A minibinder against a DUF2007 domain-containing protein from Micromonosporaceae

Target sequence: MSNQTVPVASVSSRTEADIVAGLLRSAGIDALVSADDAGGEIGSFQLEGVSVLVAPADEAEARQILADSTS

Starting binder sequence: NKKRRRKERIKEFIKEAEKIAREMAGEYPDDDEIKEIVRDFRRELQDEFRLFQEKIDSDDDEDTEAKLRRALLKIARRLVRKIEEAIRQQ

The predicted pose of the binder on its target:
Amino acid sequence: MSNQTVPVASVSSRTEADIVAGLLRSAGIDALVSADDAGGEIGSFQLEGVSVLVAPADEAEARQILADSTS
Amino acid sequence: NKKRRRKERIKEFIKEAEKIAREMAGEYPDDDEIKEIVRDFRRELQDEFRLFQEKIDSDDDEDTEAKLRRALLKIARRLVRKIEEAIRQQ
């Protein structure tokens, strides 16, 4: 899993990312949560997000599952 | 059997989401608002899964399963946001 992952969702909290990742796992997709704590890169602009990552082979299915839930 | 395994995975998601909600609420054991949010969350998820089980007996297409996943995700994300907001107002 250290070679390649792609982000399929960005959410505002680690807990919400864990929920999204858990849903993807319920569909048989391995999902990882990457917390971005580098909010200081732009200083007072907290452009942080918590990303949900999947293998490239799972990207299309993951995006379809999540698009159904967000639209 | 694939459909049964997918249903079992959905049940596992519901259990995981309930566990996450309990862990968030456990830091505030005396907060009645947070307790009520968790109770409503468990009821909503369990009711949605029950409706899904009833529908799959009469309709076993892929669309029914996708609708359940969408509903569960929407409910679970809403609960997490509500708990987080309630915590911020402590």
């Amino acid at each position: 899993m250290s070679n390649q992952t792609v982000p399929v969702a960005s959410v505002s909290s680690r807990t919400e990312a864990d929920i999204v990742a858990g849903l993807l796992r319920s569909a048989g997709i391995d999902a990882l949560v990457s917390a971005d704590d580098a909010g200081g890169e732009i200083g007072s602009f907290q452009l942080e997000g918590v990303s949900v990552l999947v293998a490239p082979a799972d990207e299309a299915e993951a995006r379809q599952i999540l698009a159904d839930s967000t639209s | 059997n694939k459909k049964r395994r997918r249903k079992e995975r959905i049940k596992e998601f519901i259990k995981e989401a309930e566990k996450i909600a309990r862990e968030m609420a456990g830091e505030y054991p005396d907060d009645d608002e947070i307790k009520e949010i968790v109770r409503d969350f468990r009821r909503e998820l369990q009711d949605e899964f029950r409706l899904f089980q009833e529908k799959i007996d009469s309709d076993d297409d892929e669309d029914t399963e996708a609708k359940l996943r969408r509903a569960l995700l929407k409910i679970a994300r809403r609960l997490v946001r509500k708990i987080e907001e309630a915590i911020r107002q402590q």

Nothing here was measured; every structure and every effect is a prediction.

Mutant 1. E16D, I20D and L73N were made in the starting design, which served as the parent sequence, meaning the best design so far. Binder E16 had formed a salt bridge with target R25, I20 had rested on target I19, and L73 on target V20, L23 and S69. The mutant was flagged as probably looser than its parent. No reliable pose emerged, plausibly because polar side chains now faced a hydrophobic patch, and the replacements were dropped.

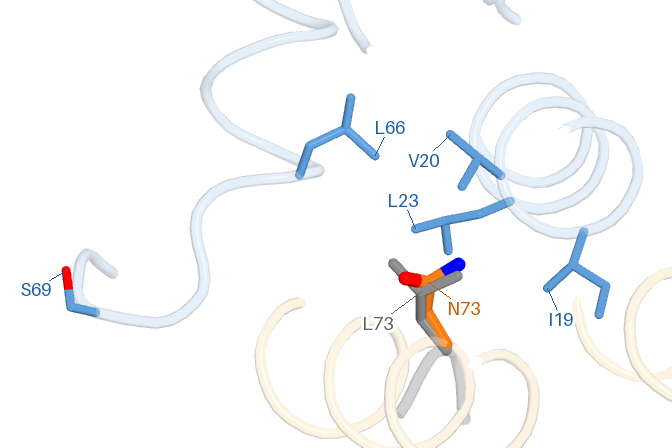
L73N near target I19, V20, L23 and S69, with the old side chain gray, the new one orange and target residues blue. Only one of the repeated predictions is pictured each time, with dashes for its possible hydrogen bonds; the text follows the consensus of the predictions, so the two can differ.

Mutant 2. I10F and V80M replaced binder residues that had, respectively, grazed target S26 and nestled against target T15, E16 and I19. The predicted outcome was a less stable complex, and neither was kept. The binder could not be placed with confidence; either larger side chain may have crowded its surroundings.

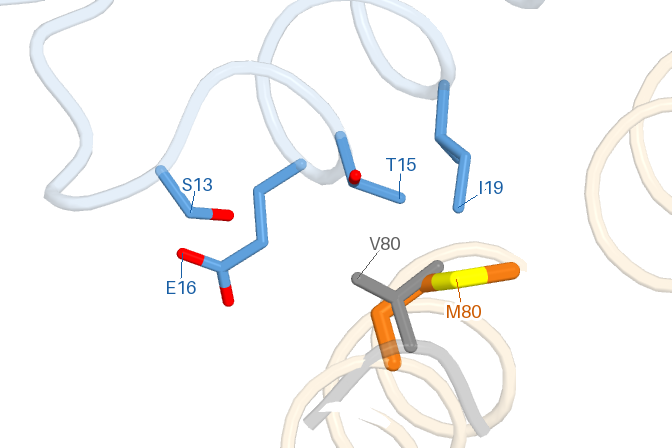
V80M beside target S13, T15, E16 and I19.

Mutant 3. L73F changed the leucine in the binder's third helix that lay against target V20, L23 and S69. The substitution greatly enhanced predicted affinity and entered the parent sequence. F73 kept those partners and added target I19 and T70, while binder R9, I20 and R69 gained contacts with target G28, D18 and S26, respectively. The broad ring probably filled the hydrophobic space between the target's helices more completely than leucine had.

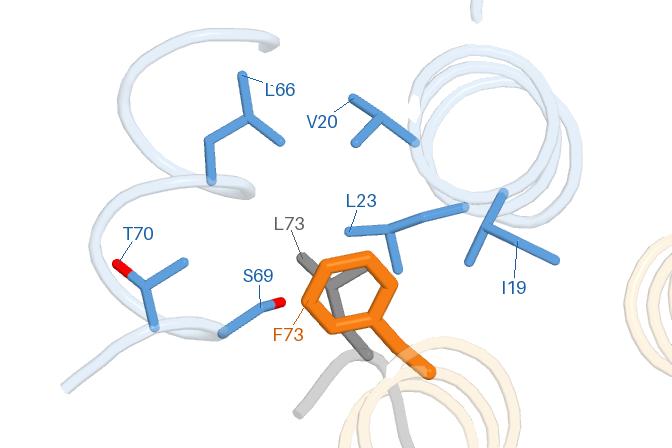
L73F among target I19, V20, L23, S69 and T70.

Mutant 4. I20L and M24L altered the binder's first helix, where I20 had met target D18 and I19, and M24 had met target T15. The complex was predicted to bind less tightly than that of the parent sequence, which was retained. L20 lay against target T15 and I19, but L24 only skimmed T15. Leucine may have lacked methionine's reach, although the replacements were not separated.

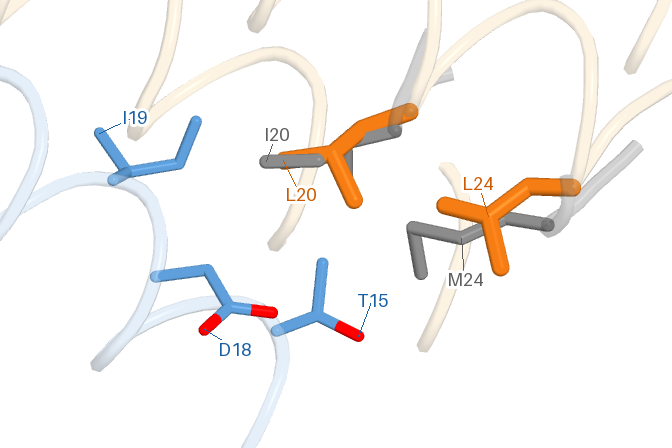
I20L and M24L beside target T15, D18 and I19.

Mutant 5. R69A shortened a binder arginine that had leaned on target S26 and A27. It was flagged as probably indistinguishable from the parent sequence and was not adopted. A69 made only faint contact with target L23 and S26, while binder R6 picked up target A27. The arginine's contacts appeared to be dispensable or easily compensated.

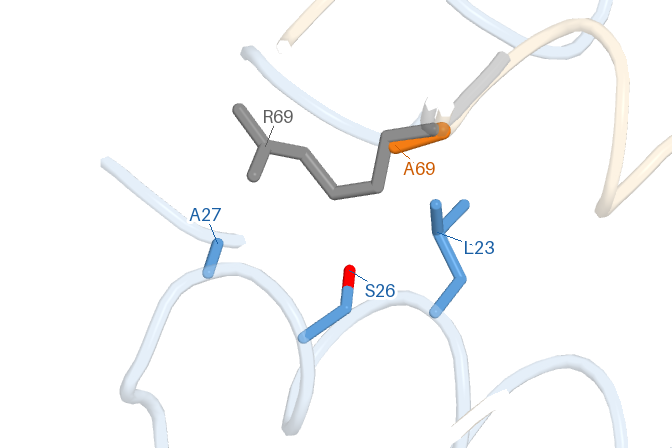
R69A near target L23, S26 and A27.

Mutant 6. M24I, R70Y and R77T were combined. Binder M24 had contacted target T15, R70 had lain along target D68 and S69, and R77 had brushed target I19 and T70. The computed outcome was a destabilized complex, so the parent sequence stood. Y70 added target L23, but I24 scarcely reached T15 and T77 only grazed I19. The extra aromatic contact apparently did not make up for the short, branched side chains, which also suit helices poorly.

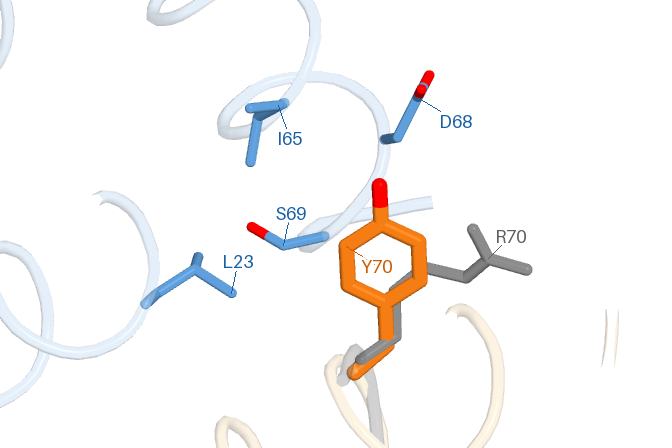
R70Y near target L23, D68 and S69.

Mutant 7. I20L, R70A and R77M replaced binder residues that had, in turn, met target D18 and I19, lain along target D68 and S69, and brushed target I19 and T70. Together they enhanced predicted affinity, and all joined the parent sequence. L20 contacted target T15 and I19, A70 kept S69, and M77 settled against E16 and I19; binder R81 and E84 also drew against target E16. More nonpolar cover around I19 was a plausible cause, though no replacement was isolated. The return of I20L suggested that M24L had been the liability in mutant 4.

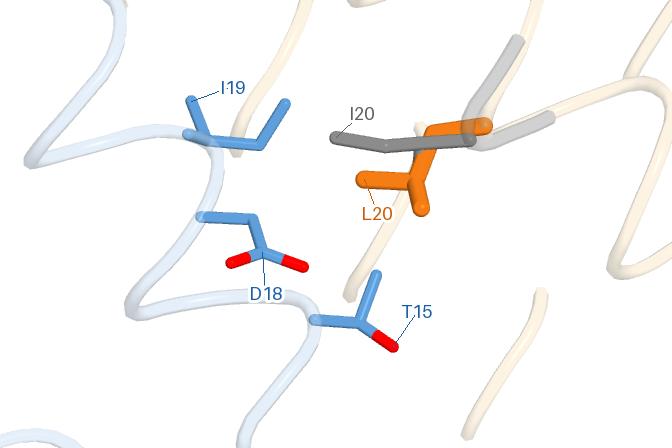
I20L beside target T15, D18 and I19.

Mutant 8. M24H, R69F and M77Y introduced rings where binder M24 had touched target T15, R69 had touched target L23, S26 and A27, and M77 had touched target E16 and I19. The complex was predicted to bind far less tightly than the parent's, and the set was discarded. No credible pose was found. Rigid rings may not have fitted where flexible chains had, but the responsible position was unclear.

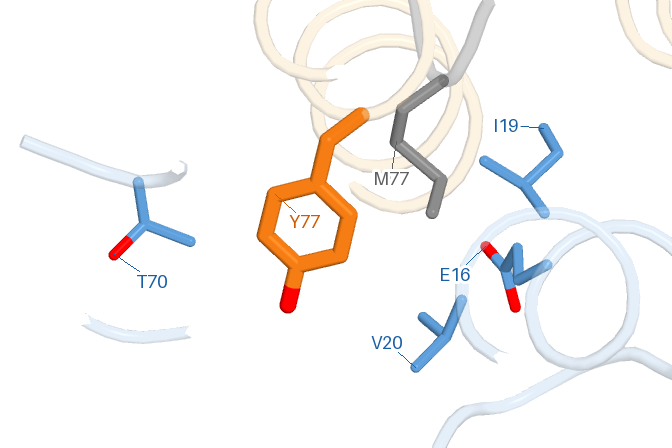
M77Y near target E16, I19, V20 and T70.

Mutant 9. R81Y and E84I changed the end of the binder's third helix. R81 had formed a salt bridge with target E16; E84 had hydrogen-bonded to target S13 while sitting against the like-charged E16. The pair was flagged as probably looser than the parent sequence and was set aside. Y81 hydrogen-bonded to E16 and I84 lay against it, but the salt bridge and the bond to S13 were gone. Binder V80 also lost target I19, while F13 gained target S26. The original polar contacts seemed worth more than relief from charge repulsion.

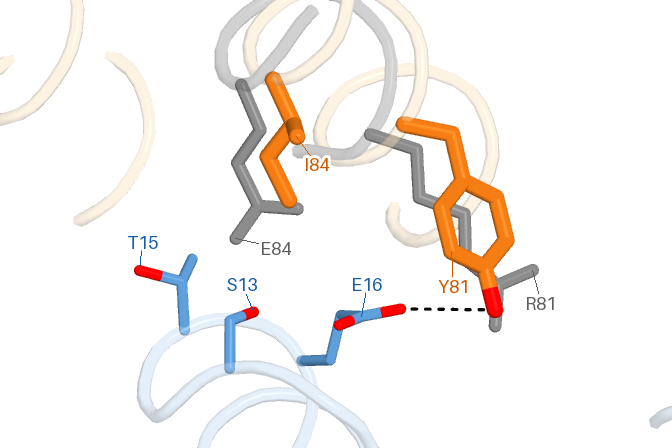
R81Y and E84I near target S13, T15 and E16.

Mutant 10. R22D reversed the charge of a first-helix binder residue with no persistent target contact. The predicted outcome was an essentially unchanged complex, and the parent sequence kept its arginine. D22 made no lasting contact either, which probably explained the tolerance.

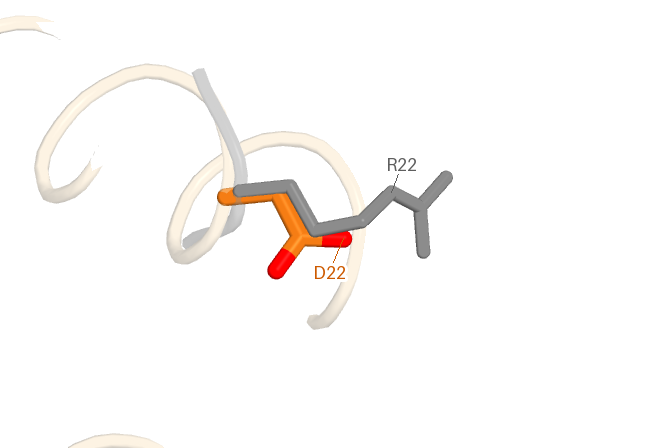
R22D, with no target residue close enough to be drawn.

Mutant 11. L20V and M24I changed the binder leucine against target T15 and I19 and the methionine against T15. The substitutions reduced predicted affinity and were not kept. Both new side chains only skimmed those partners, although binder F13 gained target S26. Side chains that branch close to the backbone probably fell short of the target here.

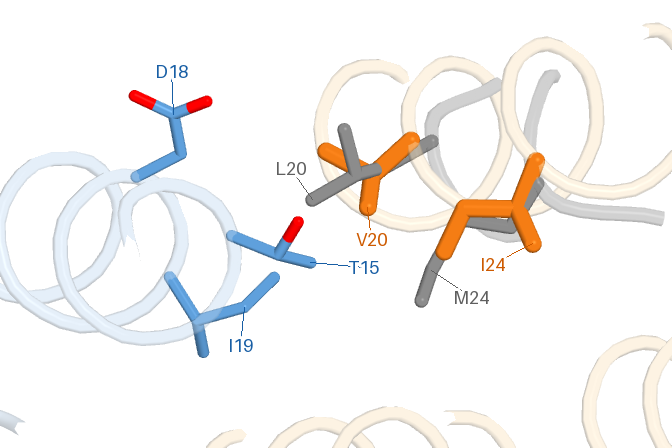
L20V and M24I beside target T15, D18 and I19.

Mutant 12. F13M, M24Y and F73E were made together. Binder F13 had covered target I19, G22 and L23, M24 had touched target T15, and F73 had spanned target I19, V20, L23, S69 and T70. The complex was expected to bind far less tightly than the parent's, and the mutant was abandoned. It had no dependable pose. Putting a charge into the hydrophobic site of F73 was the likeliest cause, though the other replacements could have contributed.

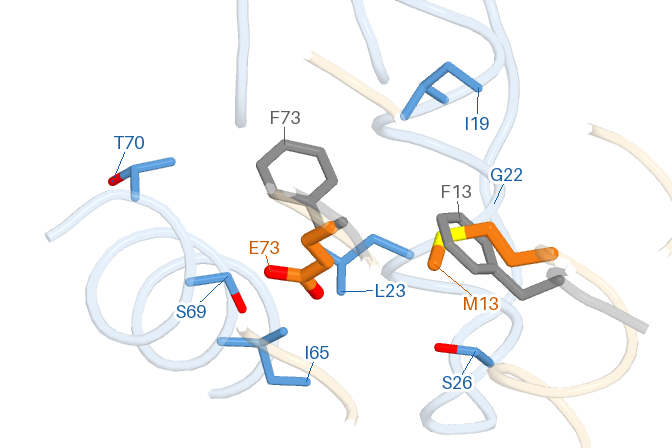
F73E and F13M, laid onto the parent's pose, near target I19, G22, L23, S69 and T70.

Mutant 13. L20E put an acid in place of the binder leucine touching target T15 and I19. It was flagged as probably no different from the parent sequence, which stayed. E20 lay against target T15 and D18 despite sharing the latter's charge, and no longer met I19. The position may have been exposed enough for a long side chain to keep contact while leaving its charge in water.

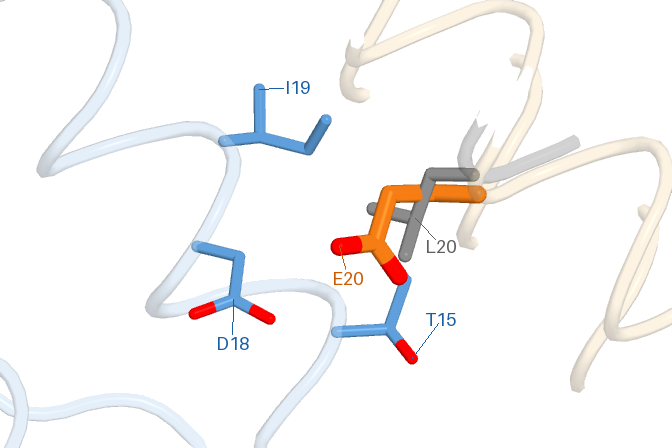
L20E beside target T15, D18 and I19.

Mutant 14. E16D, E65Y and K74I came next. In this parent, binder E16 only brushed target G22, E65 had no regular partner, and K74 grazed target S69 and S71. The computed outcome left the complex about as stable, and none was adopted. D16 and Y65 made no lasting contact, I74 skimmed S69, and binder R69 lost target L23. These peripheral positions apparently contributed little, the bridge from binder E16 to target R25 being already absent.

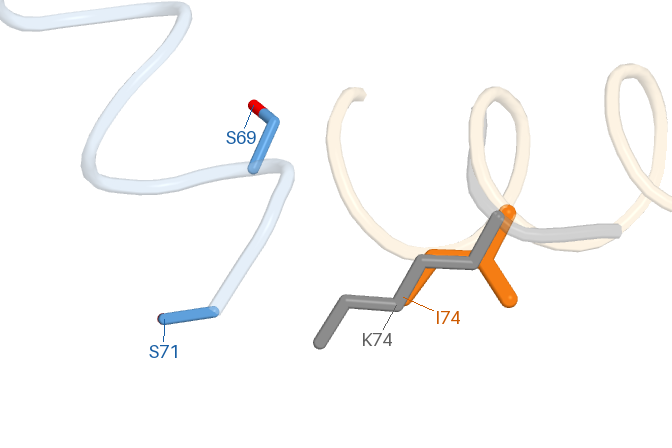
K74I near target S69 and S71.

Mutant 15. A66R and L79Y replaced third-helix binder residues, neither in regular contact with the target. The substitutions enhanced predicted affinity, and both entered the parent sequence. R66 just reached target D68 and Y79 had no steady partner, while binder R69 lost target L23 and R81 lay less closely against target E16. The contacts did not explain the gain; attraction to the acidic target or a steadier binder fold were possibilities.

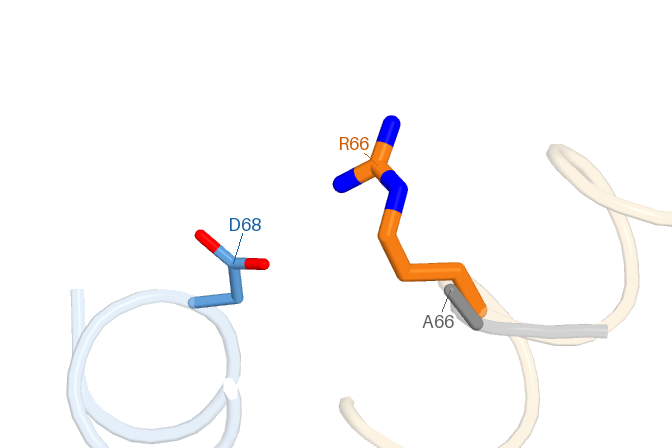
A66R near target D68.

Mutant 16. R69A was tried on the new parent sequence, where binder R69 rested on target S26 and A27. The complex was predicted to bind about as tightly as before, and the arginine stayed. A69 lightly touched target L23 and S26. As in mutant 5, a long side chain seemed unnecessary here.

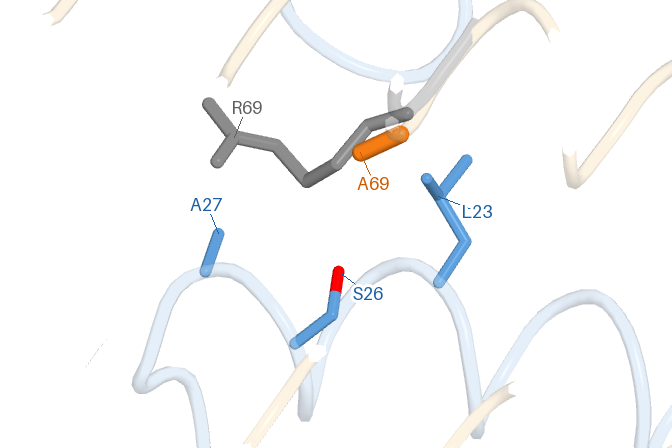
R69A beside target L23, S26 and A27.

Mutant 17. R69H and A70V changed binder neighbors that had contacted target S26 and A27, and target S69, respectively. The pair was flagged as probably far looser than the parent sequence and was dropped. H69 touched target L23 and S26 and hydrogen-bonded to S26, V70 still met S69, and binder R9 lost target G28. Those changes hardly accounted for so large an effect; a ring beside a branched residue may have strained the helix or shifted its seating.

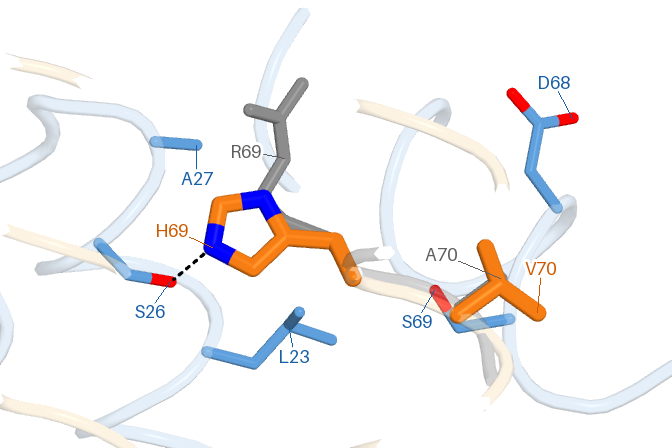
R69H and A70V near target L23, S26, A27, D68 and S69.

The best design overall was mutant 15, carrying I20L, A66R, R70A, L73F, R77M and L79Y. It had a confidently modelled interface and was predicted to bind far better than the starting design.

Final binder sequence: NKKRRRKERIKEFIKEAEKLAREMAGEYPDDDEIKEIVRDFRRELQDEFRLFQEKIDSDDDEDTERKLRAALFKIAMRYVRKIEEAIRQQ

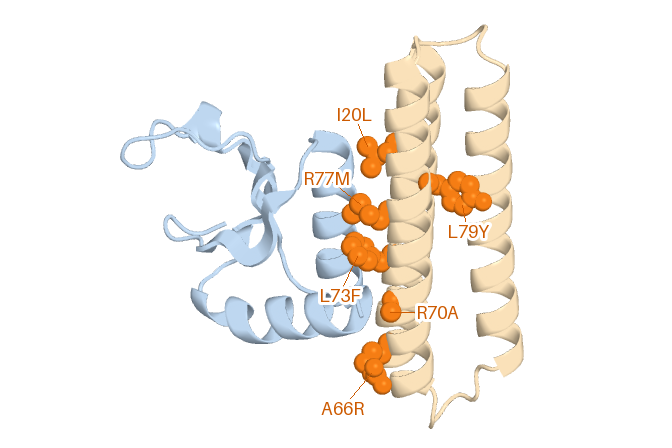
The whole final complex, with the target pale blue, the binder pale orange and side chains that differ from the start as orange spheres.

The predictions favored hydrophobic cover over target I19, V20 and L23. Phenylalanine at binder position 73 gave the only gain traced to a single replacement, and it worked alongside binder F13, A76, M77 and V80 around target I19. Beside target T15, the preference was for methionine at binder position 24 and a side chain with some reach at 20, where leucine and glutamate fared alike. At the polar edge, the models favored binder R81 paired with target E16 and binder E84 bonded to target S13. Binder R66 and Y79 helped as a pair, for uncertain reasons, and A70 sufficed against target S69.

Binder position 22 tolerated a charge reversal, and 69 accepted alanine. The predictions argued against polar or charged residues at 73, rings at 69, larger substitutes for A70, and replacing M24, which did worse in every mutant that changed it. Each of those warnings came from combined replacements, so none was pinned to one position alone.